# Substitutions in an antibody Fv against an AP2/ERF domain-containing protein

The target is an AP2/ERF domain-containing protein from Bacteroidota.

Target sequence: MEKKGRPATKPPTLKEGFYLEVRSKGSSTGVKIRRDTKAEMEFAVRQYEKSKTVTYLGEVKAGRWVDGKNAGKKT

Starting Fv, numbered sequentially along each chain: VH: EVQLVESGGGLVQPGGSLRLSCAASGYTFTIFRDHWVRQAPGKGLEWIGGILLPFGFPIFSPKFKGRFTISADTSKNTAYLQMNSLRAEDTAVYYCARRDLSEKKDYWGQGTLVTVSS VL: DIQMTQSPSSLSASVGDRVTITCRASSSSDDSLVHWYQQKPGKAPKLLIYSASTLQSGVPSRFSGSRSGTDFTLTISSLQPEDFATYYCQQDDLPQSQWTFGQGTKVEIK

Backbone model:
Amino acid sequence: MEKKGRPATKPPTLKEGFYLEVRSKGSSTGVKIRRDTKAEMEFAVRQYEKSKTVTYLGEVKAGRWVDGKNAGKKT
Amino acid sequence: EVQLVESGGGLVQPGGSLRLSCAASGYTFTIFRDHWVRQAPGKGLEWIGGILLPFGFPIFSPKFKGRFTISADTSKNTAYLQMNSLRAEDTAVYYCARRDLSEKKDYWGQGTLVTVSS
Amino acid sequence: DIQMTQSPSSLSASVGDRVTITCRASSSSDDSLVHWYQQKPGKAPKLLIYSASTLQSGVPSRFSGSRSGTDFTLTISSLQPEDFATYYCQQDDLPQSQWTFGQGTKVEIK
């Protein structure tokens, strides 16, 4: 049986942790920031929101987004 | 749509305590700050503090630090305002408001009245 | 310590009048935002204008906002009976995550 239409190479499964997108004002793209714990992520949010737009992408566990903007998706 | 409902207000004697709740329903934003704002009868709006969710760290107006505590239970989508050592000047309608950090919106409850009187 | 000085504290105007309310921040930076709220008796405040000039969805186009330095202005171009309310400016100090309200302006219809 042939393997049809090899899917596009997907990015590697993301490392477990908490993810935040940080964007400069007016930019449509941003940088992904990862932290190990909720407390570390809250600190990061407070630092970045001073001058940036922040979006909480979610927590990654076992290759899946368990909360946040990406909740329910596979990484 | 997001709806916020405050509860826990009522009549309390000076020196007493109350815990107010702000229960949210509808669309749940991924990251937001819940704020407590009060309004004494015939007076303006006064910010008490906020809490960044889902992470749980509160920020207070310097005026209220020490007597008031803000917390949340994210599993219940509910924020709390614990008020201790209440005084007559704490008599007000207490609102909760939610600001979505990714959008340019906020949502307000209809308020709960706290009356501090002997 | 940031203060928002709002004027006038009250005003009376007729339906159709142009109404202007001003708010001055004692200190502001590019990282701070100023918003405008409407509050009717017995109701929660309603956000009208985000960040000086951006109208919220569903807010009539007769409302507008502007900024000049630390001075912020809310204008109602043609006052309507439903605009009887108290208006507040509010600074959102993003670096310190603090809110500061002006003292309010009560708009009464003659």

All structures and effects described here are model predictions, untested by experiment.

## 1. VH L52I and VL L94R

With both substitutions introduced, predicted affinity falls. In the parent sequence, VH L52 rests against target helix residues E42 and V45, while VL L94 only grazes target E49 and K50. The mutant cannot be placed reliably, and neither substitution can be singled out.

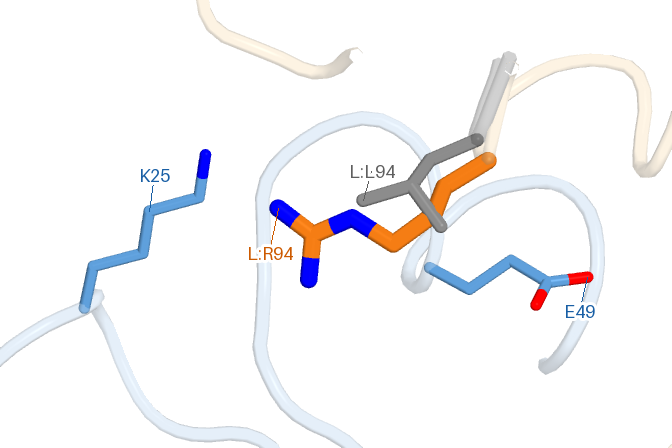
VL L94R, overlaid on the earlier pose near target K25 and E49, with the old side chain gray, the new one orange and target residues blue. Each close-up shows one of several predicted models, with close polar atoms joined by dashes; only those that persist from model to model count as bonds in the text.

## 2. VH S102N

The mutant's modelled binding is equivalent to that of the parent sequence. Asparagine, like serine, hydrogen-bonds from CDR-H3 to the backbone of target strand residue V54. An added contact between VH F55 and target V45 brings no evident benefit.

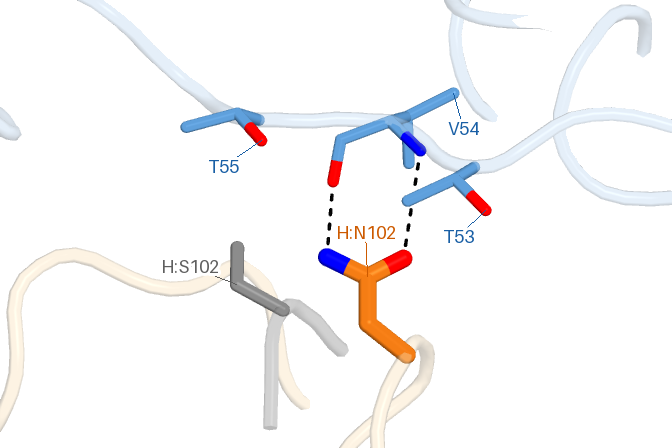
VH S102N beside target T53, V54 and T55.

## 3. VH T30D and F55Y

Introducing this pair is expected to lower binding. VH T30 has no lasting contact, whereas VH F55 in CDR-H2 lies against target K38, M41, E42 and Y56. The mutant's pose is uncertain. Burying a hydroxyl there could be costly, but the new aspartate may also contribute.

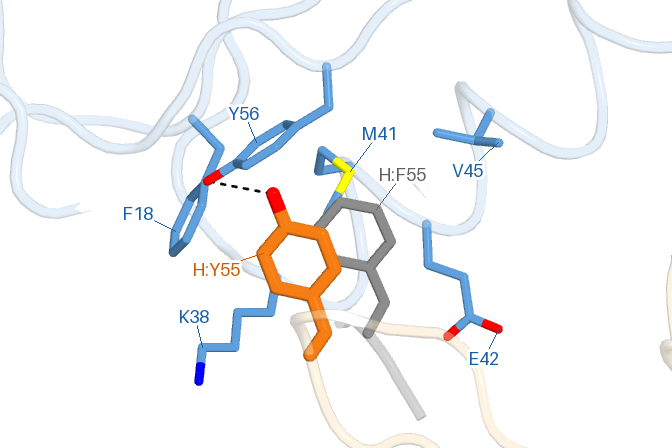
VH F55Y among target F18, K38, M41, E42, V45 and Y56.

## 4. VH R33H

Applied to the parent sequence, R33H disfavors binding in the model. VH R33 in CDR-H1 forms a salt bridge with target E49. No dependable pose emerges with histidine, which is shorter and mostly neutral, and probably cannot replace that pairing.

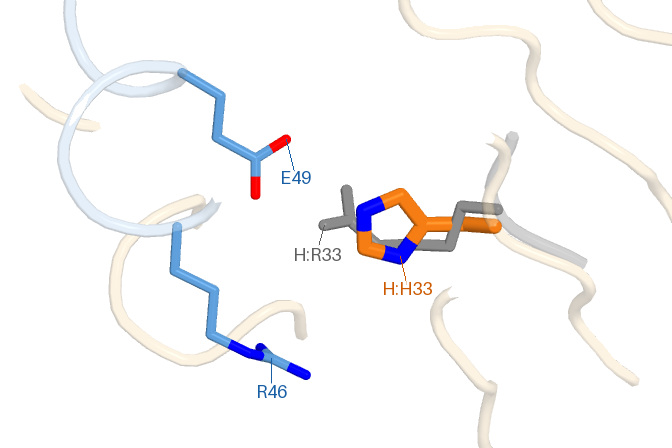
VH R33H near target R46 and E49.

## 5. VH F55Y and L101I

Our model suggests that this combination hinders recognition. VH L101 in CDR-H3 only brushes target V45, E49 and V54, and the mutant has no well-defined pose. Tyrosine at VH 55 is shared with mutant 3, making it the likelier cause.

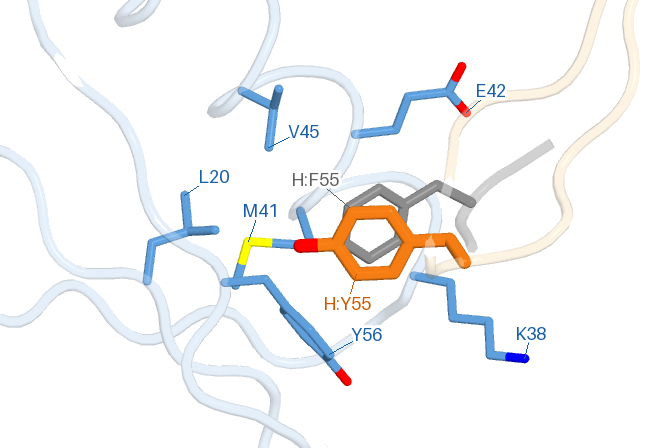
VH F55Y with target L20, K38, M41, E42, V45 and Y56.

## 6. VH I31S

The computed verdict on I31S is detrimental. VH I31 in CDR-H1 spans target V45 on the helix and Y56 on the strand. Small, polar serine presumably leaves this hydrophobic patch uncovered, though the mutant's placement is unresolved.

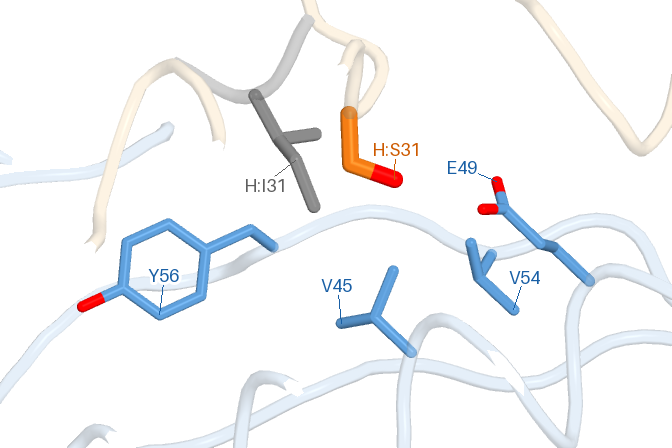
VH I31S near target V45, E49, V54 and Y56.

## 7. VH L101I

With L101I alone, predicted affinity rises. Leucine's glancing contacts give way to packing against target E49, perhaps because the β-branched side chain fits the end of the helix better. This further implicates F55Y in mutant 5. L101I joins the parent sequence.

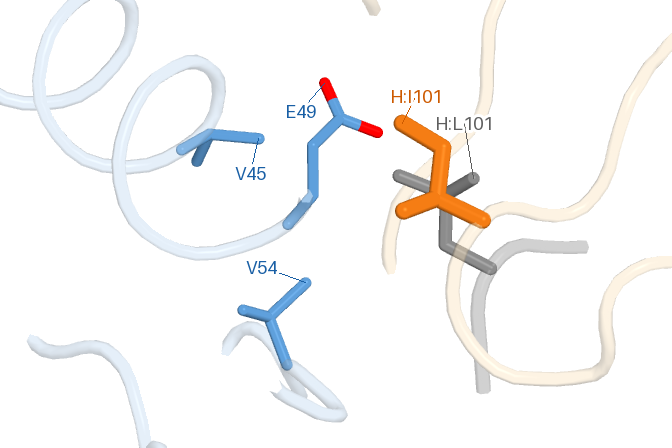
VH L101I beside target V45, E49 and V54.

## 8. VH F55W

Modelled binding is judged about equal to that of the parent sequence. Tryptophan keeps phenylalanine's contacts with target K38, M41, E42 and Y56 and adds V45. Extra bulk seems tolerated but unrewarded, so size alone is unlikely to explain the tyrosine results. Phenylalanine stays.

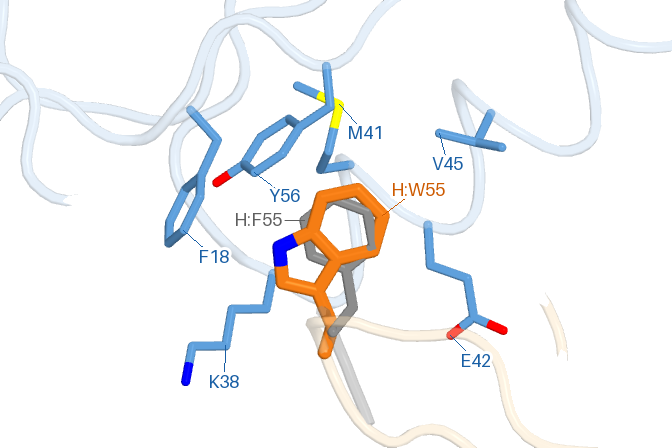
VH F55W among target F18, K38, M41, E42, V45 and Y56.

## 9. VH F55L and S102N

Introducing these substitutions is predicted to raise binding greatly. VH L55 retains the ring's partners, reaches target F18 and hydrogen-bonds through its backbone to target K38. VH N102 keeps its bond to the target V54 backbone and now packs against T53 and V54.

Elsewhere, VH I31 reaches target V54, VH R33 adds a salt bridge to target E42, and VH K104 bonds to the target E49 backbone, while VL D31 stops packing against target K50. Leucine may let the Fv seat more closely. S102N was neutral earlier, but F55L is never tried alone, so they may cooperate. Both are carried forward.

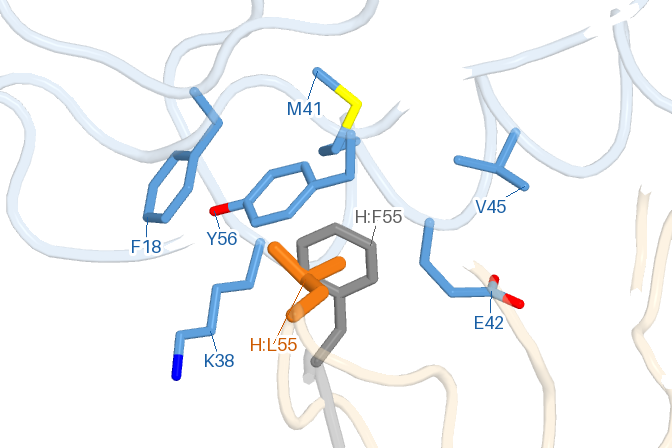
VH F55L among target F18, K38, M41, E42, V45 and Y56.

## 10. VL L94F

In the parent sequence, L94F is computed to disfavor binding. VL L94 in CDR-L3 packs against target K50 and bonds through its backbone to target R46; phenylalanine instead lies against target F43 and R46. VL D92 and D93 gain polar contacts with R46, but VL S97 loses its bond to it. The VH R33 bridge to target E42 and VH L55 packing on target K38 also disappear, possibly outweighing the gains.

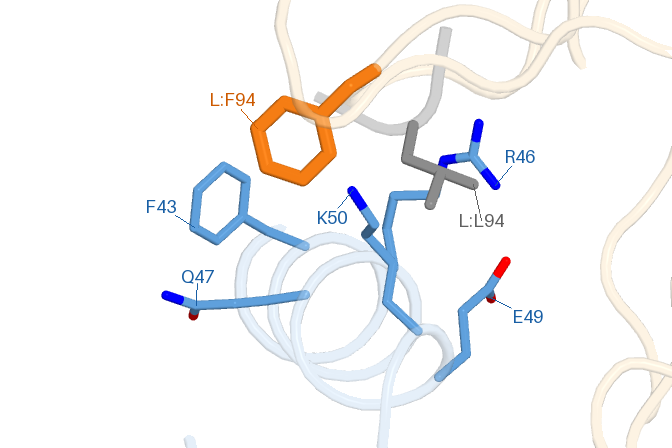
VL L94F with target F43, R46, Q47, E49 and K50.

## 11. VH F32Y, VH P54V and VL D30S

The model suggests that these substitutions hinder recognition. VH 32 still lacks a stable contact, VH 54 still meets target Y56, and VL 30 keeps its backbone bond to target K50. VH F29 and I101 gain target G68 and V54, respectively, while VH L55 loses packing on target K38. These shifts do not clearly explain the result.

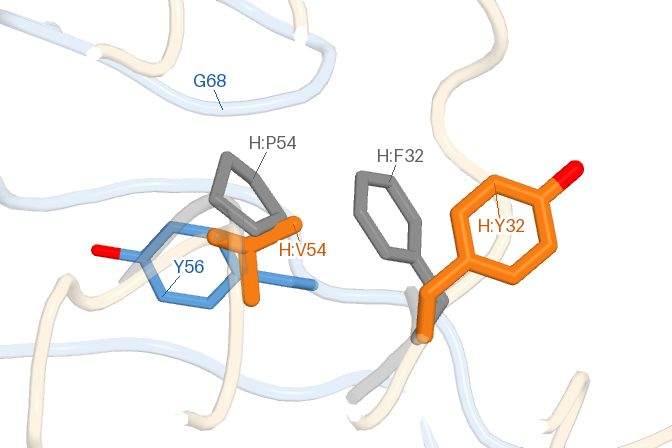
VH P54V and F32Y near target Y56 and G68.

## 12. VH R33Y, I101K and K104V

The predicted verdict is strongly detrimental, and no credible pose is found. All the replaced residues engage target E49: VH R33 by a salt bridge, VH I101 by packing and VH K104 through the glutamate's backbone. R33 also pairs with target E42. Disrupting this cluster plausibly explains the loss, though individual shares are unknown.

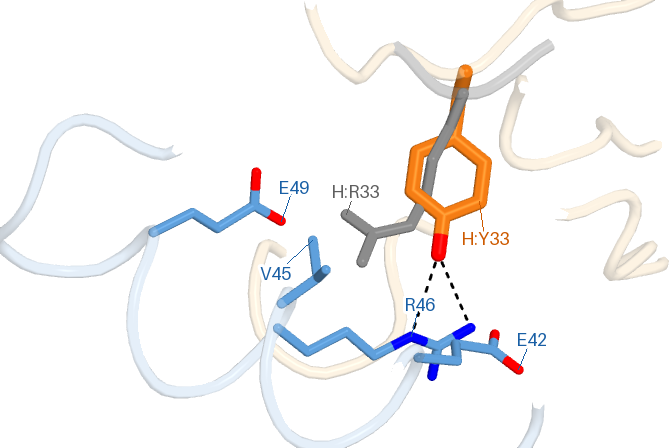
VH R33Y near target E42, V45, R46 and E49.

## 13. VL D31F and P95T

With this pair introduced, expected affinity falls. VL D31 in CDR-L1 forms a salt bridge with target loop residue K50, which phenylalanine hardly reaches. Threonine replaces proline's faint contacts with a backbone bond to target R46. The lost charge pair may outweigh that gain.

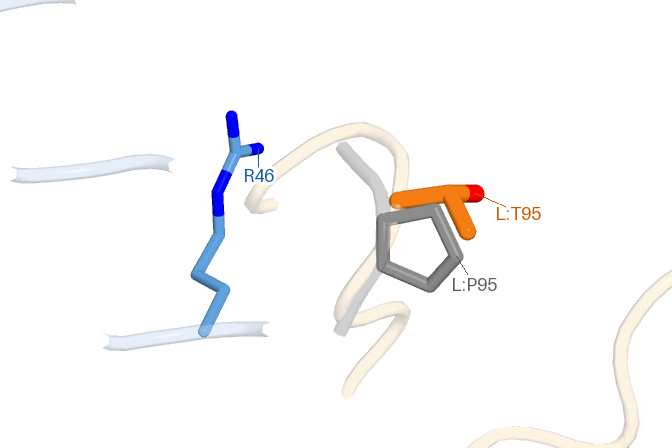
VL P95T beside target R46.

## 14. VH F57V and VL L94F

The mutant's computed binding is comparable to that of the parent sequence. Valine at VH 57 keeps target K38 and E42 but loses A39. VL F94 rearranges contacts much as in mutant 10, except that VH L55 stays against target K38. F57V thus appears to offset L94F, perhaps by easing crowding. Neither is kept.

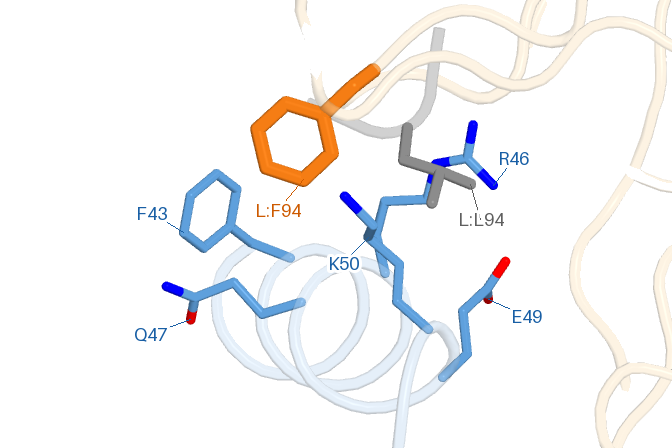
VL L94F with target F43, R46, Q47, E49 and K50.

## 15. VH L55Y, VH I59L and VL P95L

Introducing these is predicted to lower binding sharply. VH Y55 adds a hydrogen bond to the target K38 backbone but gives up packing with target F18 and E42. VH 59 and VL 95 remain marginal contacts, and VL S97 loses packing on target R46. Tyrosine is again suspect, though not isolated.

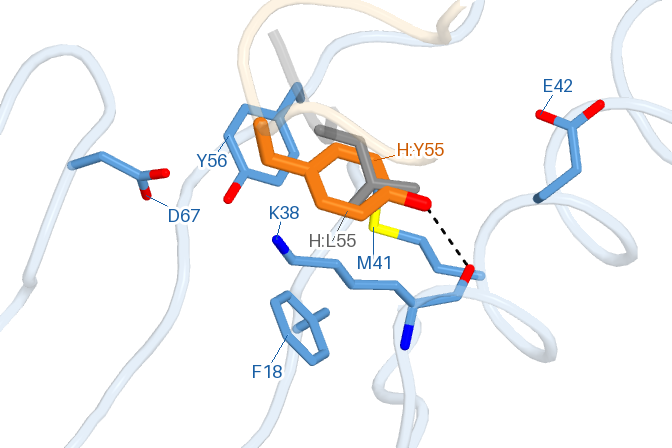
VH L55Y with target F18, K38, M41, E42, Y56 and D67.

## 16. VL D30S, P95L and S97A

Applied to the parent sequence, this set favors binding in the model. VL S30 preserves the backbone bond to target K50. VL L95, where proline made little contact, packs against target F43 and bonds through its backbone to target R46. VL A97 gives up serine's hydrogen bonds to target E42 and R46 but still packs against R46. Better nonpolar coverage of the helix may explain the gain, which belongs to the set as a whole. All are kept.

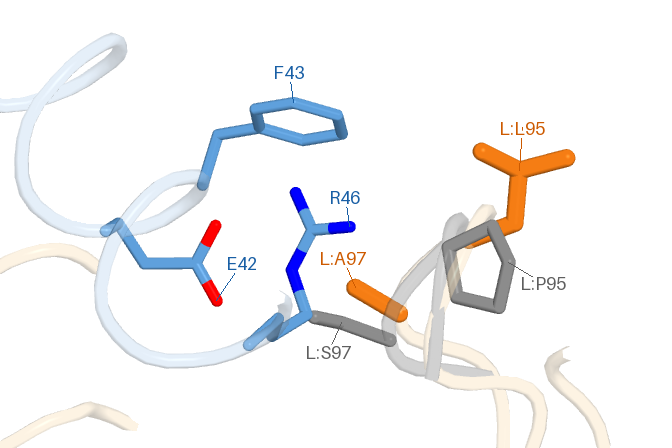
VL S97A and P95L beside target E42, F43 and R46.

## Final design

Mutant 16 is the best overall, carrying VH F55L, L101I and S102N with VL D30S, P95L and S97A. Its interface is confidently modelled, and its predicted binding far exceeds that of the starting Fv.

Final sequence: VH: EVQLVESGGGLVQPGGSLRLSCAASGYTFTIFRDHWVRQAPGKGLEWIGGILLPLGFPIFSPKFKGRFTISADTSKNTAYLQMNSLRAEDTAVYYCARRDINEKKDYWGQGTLVTVSS VL: DIQMTQSPSSLSASVGDRVTITCRASSSSSDSLVHWYQQKPGKAPKLLIYSASTLQSGVPSRFSGSRSGTDFTLTISSLQPEDFATYYCQQDDLLQAQWTFGQGTKVEIK

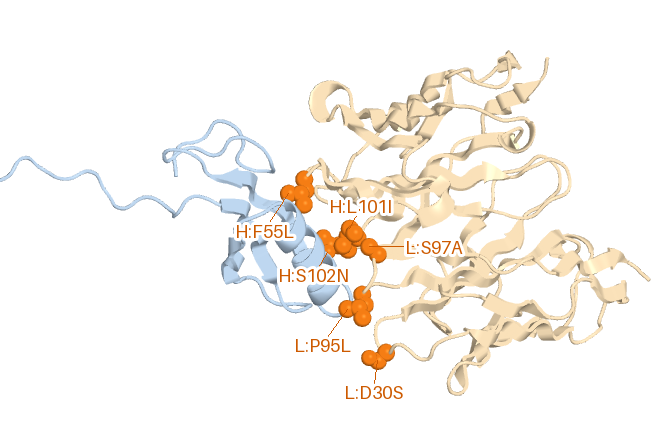
The final complex, with the target pale blue, the binder pale orange and side chains that differ from the start as orange spheres.

## What the predictions favor

The predictions favor nonpolar coverage of the target's K38–E49 helix and neighbouring strands: isoleucine at VH 31 against V45 and V54, and leucine at VH 55 against F18, M41 and Y56, flanked by VH L52, P54 and F57. Arginine at VH 33 pairs with target E42 and E49, despite lying near the like charge of R46. VH I101 and K104 also hold E49, while VH N102 bonds to the target V54 backbone.

In VL, they favor leucines at 94 and 95 with alanine at 97 around target F43, R46 and K50, and keeping aspartate at 31.

They argue against replacing VH R33, making VH 31 small and polar, or introducing VL L94F alone. Every mutant with tyrosine at VH 55 also fares worse. Added contacts do not guarantee better predicted binding, especially when established ones are displaced.